Nanobody design against ADP-ribose pyrophosphatase

The target was ADP-ribose pyrophosphatase from a Gammaproteobacteria bacterium.

Target sequence: MKYSIIKQAPLYKGFFELSAYELRHDLFAGGECPVITRELLDRKDASGILPYDPERDEVVLIEQFRIGAMRNETGPWLIEVIAGYQEPDENPEQLVMREAIEEADCTVTDLVPMCHYHSSPGSSNEIIHLFLGRTCSEGLGGIHGLAHEGEDIRVHVVSSDTAFKWLDSGRIDSGMAIIALQWFRLNRDKIRHKWLPDGDKNPSTI

Starting nanobody, numbered sequentially along the chain: QVQLVESGGGLVQVGGSLRLSCVVSGSDIDDFSTGWYRQAPGKRREMVADIISYGRLYYAGSVKGRFTISRDNAKKTSYLQMNNVKPEDTGVYYCRLLADEFYWGQGTQVTVSS

The predicted pose of the binder on its target:
């Protein structure tokens, strides 16, 4: 299956770059489509991390204003995972460890890759990488952000069960957070066995 | 059991070239990040180059334009082509696989001499 780009023209350049593409591609039944026009939002990749304290069974989430959610009757403050945009000299792992400190004062000691995916391939070339990160959640929480950059972040330290309730109720409706928490629910027992010593059981049964 | 074996290290003159190889056994590399890190004496281990899943490339600023990372998924091998080497490039080079956890090789010494 092949495609060809006939023309690419910028339409807007701001924080994002929007371009129009004239192209042709093969059809599944054979032959080529006519020349078509598609708009592409050319943007940086992003990475996100769900910090997890296995000893306390707690996760670290953030809450912030999101311009894309202004239609929400409950307001545009979304509960999300810690995330940021890729920088040229930084791989996804370095990015998420830095963002965890900057957004939540959260030191991550171990990483597990969850997945990577196209966020919206019909209109954007962004790829997102997700990680689980080991942390100690004691003393975390509160208000964070760089005042001179307009960042205002509320850090939520909650039990895994509370996070799953928020996921199931729709209180968490950010795509990164949904994917991360669904992955975490499926893998939580495996992660606890990997990160906790043998015999970390209810002490009252011993 | 996942094992990583680096090869191709050694002595190289300033401005010269060297190619490092890392063979992975016990795992595929197609869907995982494979990368190269280095450690100079008395310094922390630093990222040099990384190929993440789907093949996107990342480089440390100090090596960009001089080093090239690549991989052969069929041979389960990661490569680091080091060109125009500098004295600052001296150190132990480690191959790393990020799969269900971090896996590291034993390292290969690169020494840049004038």

All structures and binding outcomes described here came from computation, and none was measured.

Design 1, D50Q + R56K + D100F, was computed to be unfavorable relative to the starting nanobody, which served as the first reference. The changes removed two negative charges, in CDR2 and CDR3, and exchanged one basic CDR2 residue for another. Neither sequence could be placed reliably on the target, so no contact explained the result, and the changes were dropped.

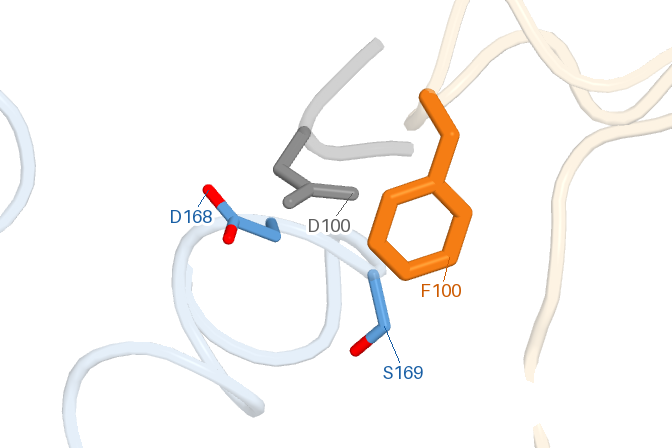
D100F near target Asp168 and Ser169, with the old binder overlaid on the new pose and, as in all close-ups, the old side chain gray, the new one orange and target residues blue. Here and below, any dashes link polar atoms that lie close in one sampled model; the discussion ignores those that don't recur across predictions.

Design 2, F32Y, was computed to be about neutral. It added a hydroxyl to an aromatic ring in CDR1, but the binding mode remained undefined and the reference stayed as it was.

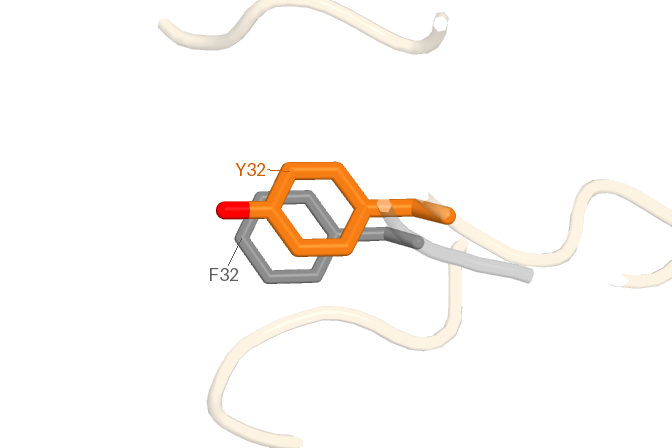
F32Y, with no target residue near enough to be shown.

In design 3, R56K + Y59W was computed to be roughly neutral too. These CDR2 changes preserved a positive charge and enlarged an aromatic ring. The nanobody still had no dependable placement, and neither change was kept.

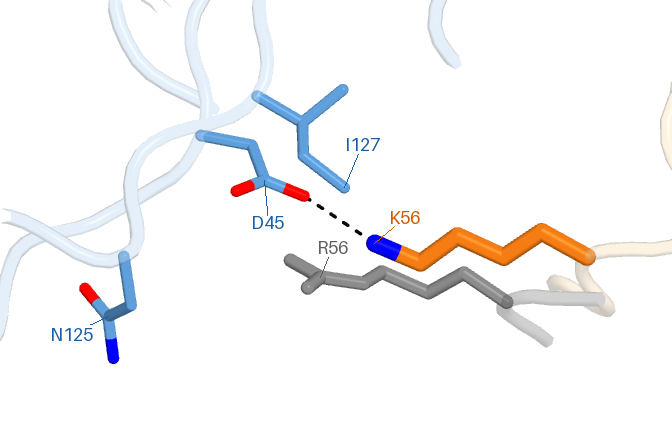
R56K with target Asp45, Asn125 and Ile127.

Design 4, R96K, was computed to be favorable. With lysine at this CDR3 position, the nanobody settled into a defined pose in which Lys96 formed a salt bridge with Glu93, on a target helix. Arginine carries the same charge, so the difference probably lay in shape: the compact amine of lysine may have fitted where the broad guanidinium group did not. This design became the reference.

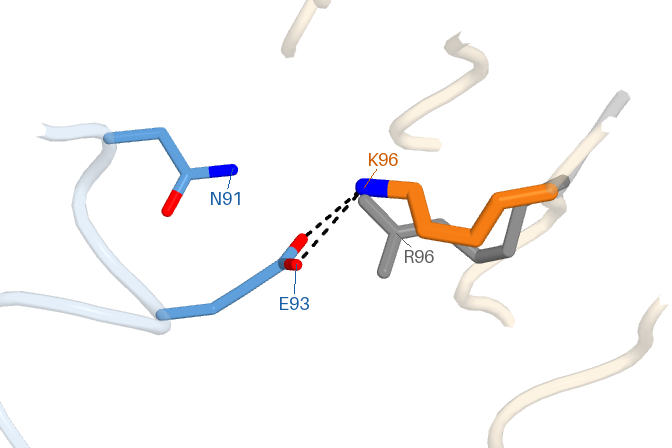
R96K with target Asn91 and Glu93.

Design 5, R56K + K96R + D100Q, was computed to be strongly unfavorable. In the reference, binder Arg56 paired with target Asp45, Lys96 paired with Glu93, and Asp100 only grazed target Leu111, Val112 and Lys194. The changes left no reliable pose and were discarded. Restoring Arg96 was the likeliest cause, since it undid the single change that had established the pose.

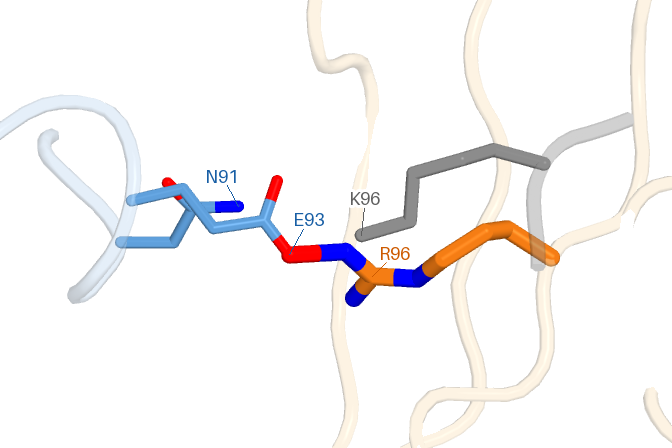
K96R with target Asn91 and Glu93.

For design 6, S53R + Y54R + Y58L, the outcome was computed to be unfavorable. All three positions lie in CDR2. Ser53 had hydrogen-bonded to His116 on a target strand, whereas Arg53 merely rested against it. Arg54 maintained the tyrosine's contact with that histidine and added a hydrogen bond. Tyr58 had covered target Gln86, Asn91 and Pro92, but the smaller leucine reached only Asn91. The lost ring surface was a plausible cost, although the three effects could not be separated. The reference was retained.

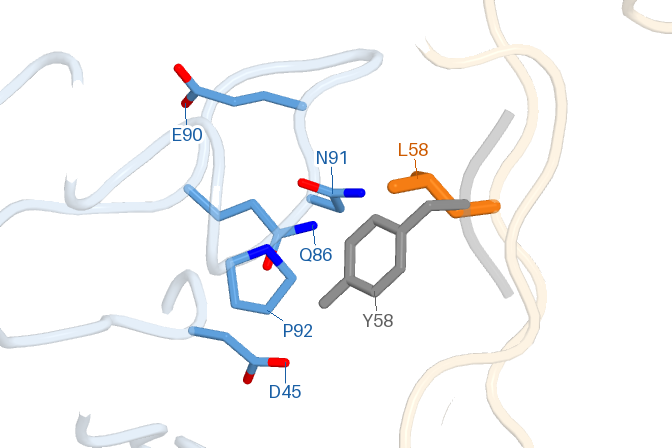
Y58L with target Asp45, Gln86, Glu90, Asn91 and Pro92.

Design 7 combined D50Y + Y58K and was computed to be unfavorable by a wide margin. Binder Asp50 had hydrogen-bonded to target Asn91, next to the patch covered by Tyr58. With both replaced, the pose became uncertain. A bulky ring at 50 may have crowded the target loop, and a flexible lysine at 58 would offer no flat face to Pro92. Neither change went forward.

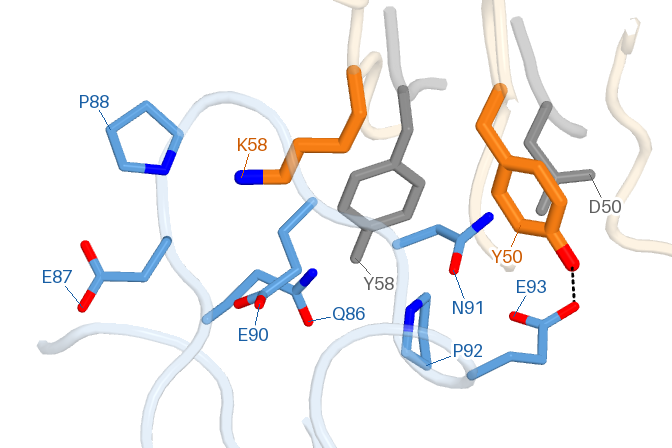
D50Y + Y58K with target Gln86, Glu87, Pro88, Glu90, Asn91, Pro92 and Glu93.

Design 8, D50N + R56K, was computed to be essentially neutral. Asn50 preserved the hydrogen bond to target Asn91 while removing a negative charge close to Glu93, and Lys56 preserved the salt bridge to Asp45. Elsewhere, binder Leu98 and Asp100 gained contact with target Leu111 and Lys194, respectively, but binder Glu101 approached the like-charged target Asp110, and framework Tyr37 lost its hydrogen bond to Glu93. Gains and losses may have offset each other. Both conservative changes appeared tolerable, but the reference stood.

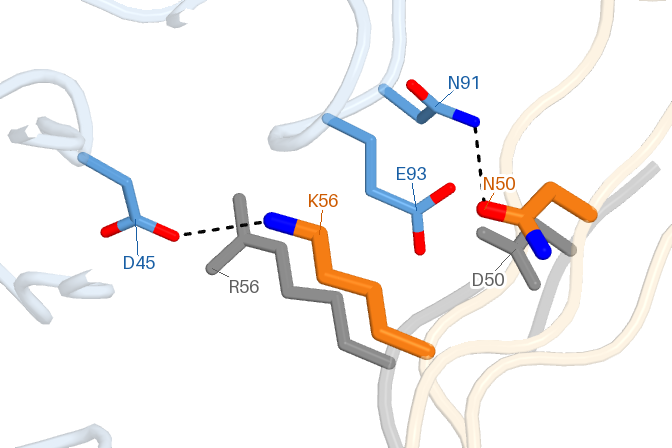
D50N + R56K with target Asp45, Asn91 and Glu93.

Design 9, Y59N + K96N, was computed to be highly unfavorable. Binder Tyr59 had made only glancing contact with target Asp89, while Lys96 had supplied the salt bridge to Glu93. Asparagine is too short and lacks the charge to reproduce that pairing, which probably explained why the nanobody no longer had a clear placement. The pair was rejected.

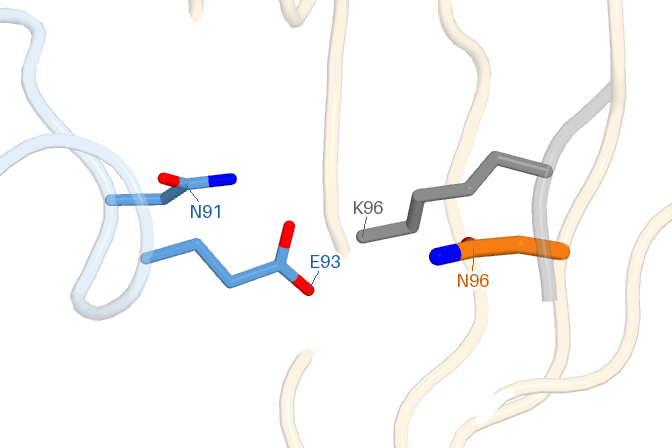
K96N with target Asn91 and Glu93.

The single change in design 10, S53A, was computed to be about neutral. Alanine gave up the hydrogen bond to target His116 but stayed against its ring. Binder Arg56 picked up a contact with target Ile127, and Tyr37 lost its bond to Glu93. The serine hydroxyl therefore seemed dispensable, and its loss alone was unlikely to account for design 6. Ser53 remained in the reference.

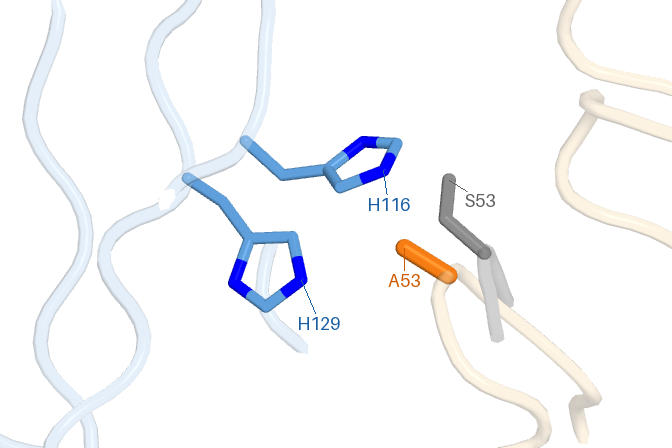
S53A with target His116 and His129.

In design 11, F32Y + F102Y was computed to be favorable. Position 32 had no persistent target contact with either ring. In CDR3, Tyr102 lay against target Glu93 and Leu111 as phenylalanine had, and its hydroxyl added a hydrogen bond to Glu93, while Tyr37 lost its own. A second CDR3 partner for this glutamate, alongside Lys96, was a plausible source of the gain, though this design did not isolate it. Both tyrosines entered the reference.

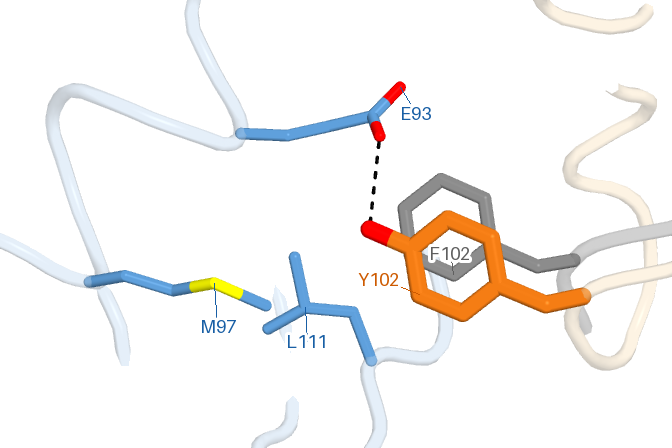
F102Y with target Glu93, Met97 and Leu111.

Design 12, R56K + K96H, was computed to be sharply unfavorable. The pose that had held the salt bridges to target Asp45 and Glu93 could no longer be predicted with confidence. Lys56 had been tolerated in design 8, which pointed to His96, a shorter and mostly uncharged substitute for lysine. The reference was unchanged.

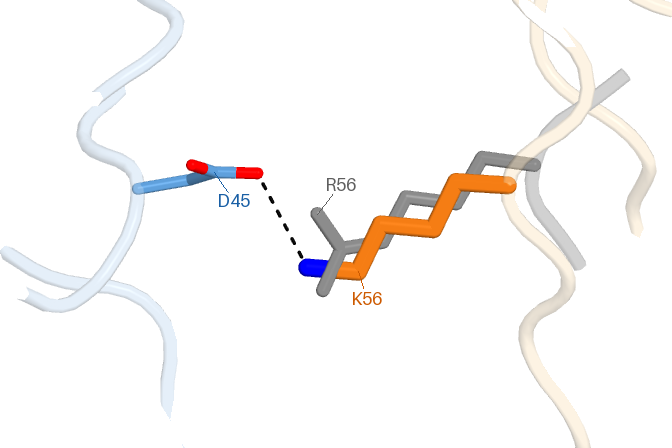
R56K with target Asp45.

Design 13, I29E + D30N, was computed to be favorable. Neither CDR1 position touched the target consistently, before or after. Nearby Tyr32, however, now lay against target Pro113 and His116 and hydrogen-bonded to His129, while Tyr102 lost contact with Leu111. The changes may have acted indirectly, shifting CDR1 so that Tyr32 could reach the target's strands. They were carried forward together as the new reference.

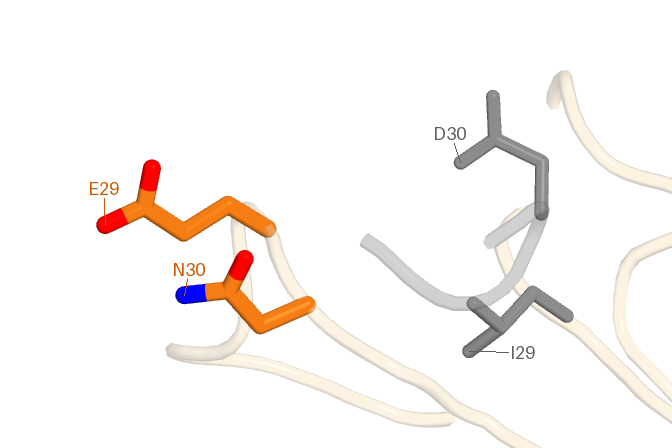
I29E + D30N, with the old binder overlaid on the new pose and no target residue near enough to be shown.

Design 14, D28S + D31Y + L57K, was computed to be favorable. None of these positions, two in CDR1 and one in CDR2, made lasting contact with the target in either version. The only contact difference was that binder Glu101 left target Lys194, which did not explain the gain. A less negative binder may have suited this acidic surface, but that remained conjecture. All three changes joined the reference.

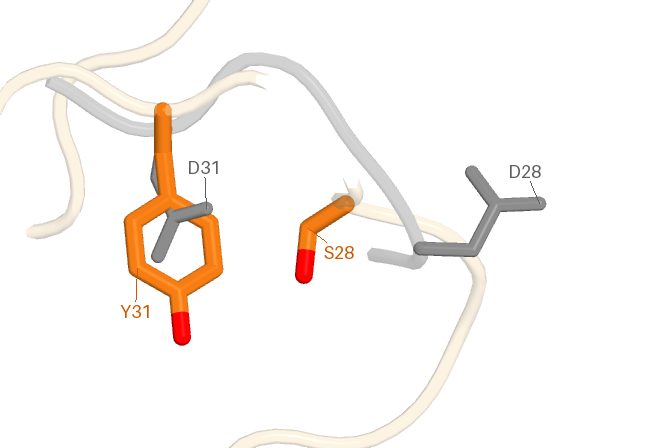
D28S + D31Y, with no target residue near enough to be shown.

In design 15, the reversion Y102F was computed to be unfavorable. Phenylalanine still rested on target Glu93 and regained contact with Leu111, but it could not hydrogen-bond to the glutamate. Binder Tyr37 recovered its bond to Glu93, evidently without making up the difference. This isolated change supported a contribution from the Tyr102 hydroxyl, and the tyrosine stayed.

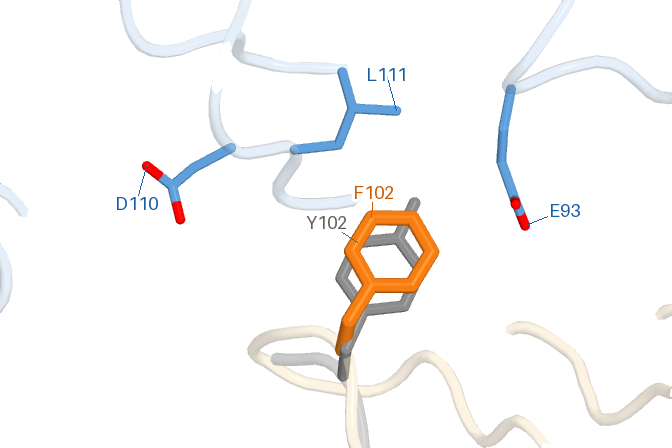
Y102F with target Glu93, Asp110 and Leu111.

Design 16, D50E + S53Y, was computed to be strongly unfavorable. The longer Glu50 touched target Asn91 without the hydrogen bond, and its charge remained close to Glu93. Tyr53 lost the contact with target His116, and binder Tyr32 also came away from that histidine. Both positions may have had little room for larger side chains, although their shares of the loss were unknown. Neither change was adopted.

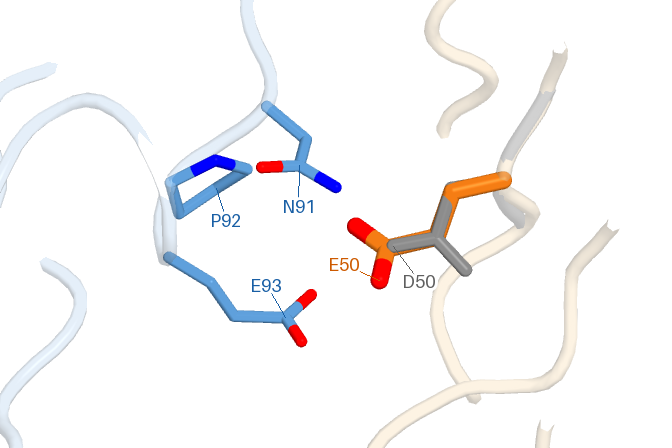
D50E with target Asn91, Pro92 and Glu93.

The best design overall was design 14, carrying D28S + I29E + D30N + D31Y + F32Y + L57K + R96K + F102Y. It had a confidently predicted interface and was computed to be far more favorable than the starting nanobody.

Final sequence: QVQLVESGGGLVQVGGSLRLSCVVSGSSENYYSTGWYRQAPGKRREMVADIISYGRKYYAGSVKGRFTISRDNAKKTSYLQMNNVKPEDTGVYYCKLLADEYYWGQGTQVTVSS

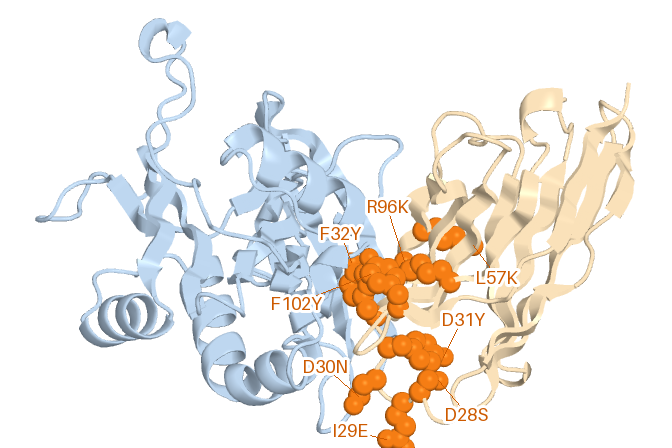
The final complex, with the target pale blue, the binder pale orange and side chains that differ from the start as orange spheres.

The predictions favored an interface built around target Glu93, with binder Lys96 supplying a salt bridge, Tyr102 a hydrogen bond and Leu98 nonpolar contact. Beside it, target Asn91 took hydrogen bonds from Tyr37 and from a short polar residue at 50, where aspartate or asparagine served. Tyr58 and framework Met47 covered the surrounding loop and the start of the helix. On the target's strands, the modelled interface placed Tyr32 and Tyr54 against His116 and His129, with both hydrogen-bonding to His129, and favored a small serine or alanine at 53. Arginine or lysine at 56 paired with target Asp45, and framework Lys64 paired with Asp89. Fewer acidic residues in CDR1 accompanied better predictions, though only in combined changes.

The predictions argued against arginine, histidine or asparagine at binder position 96, and against removing the hydroxyl at 102. Less certainly, because these were tried only in combination, they also disfavored larger side chains at 50 and 53 and loss of the aromatic ring at 58.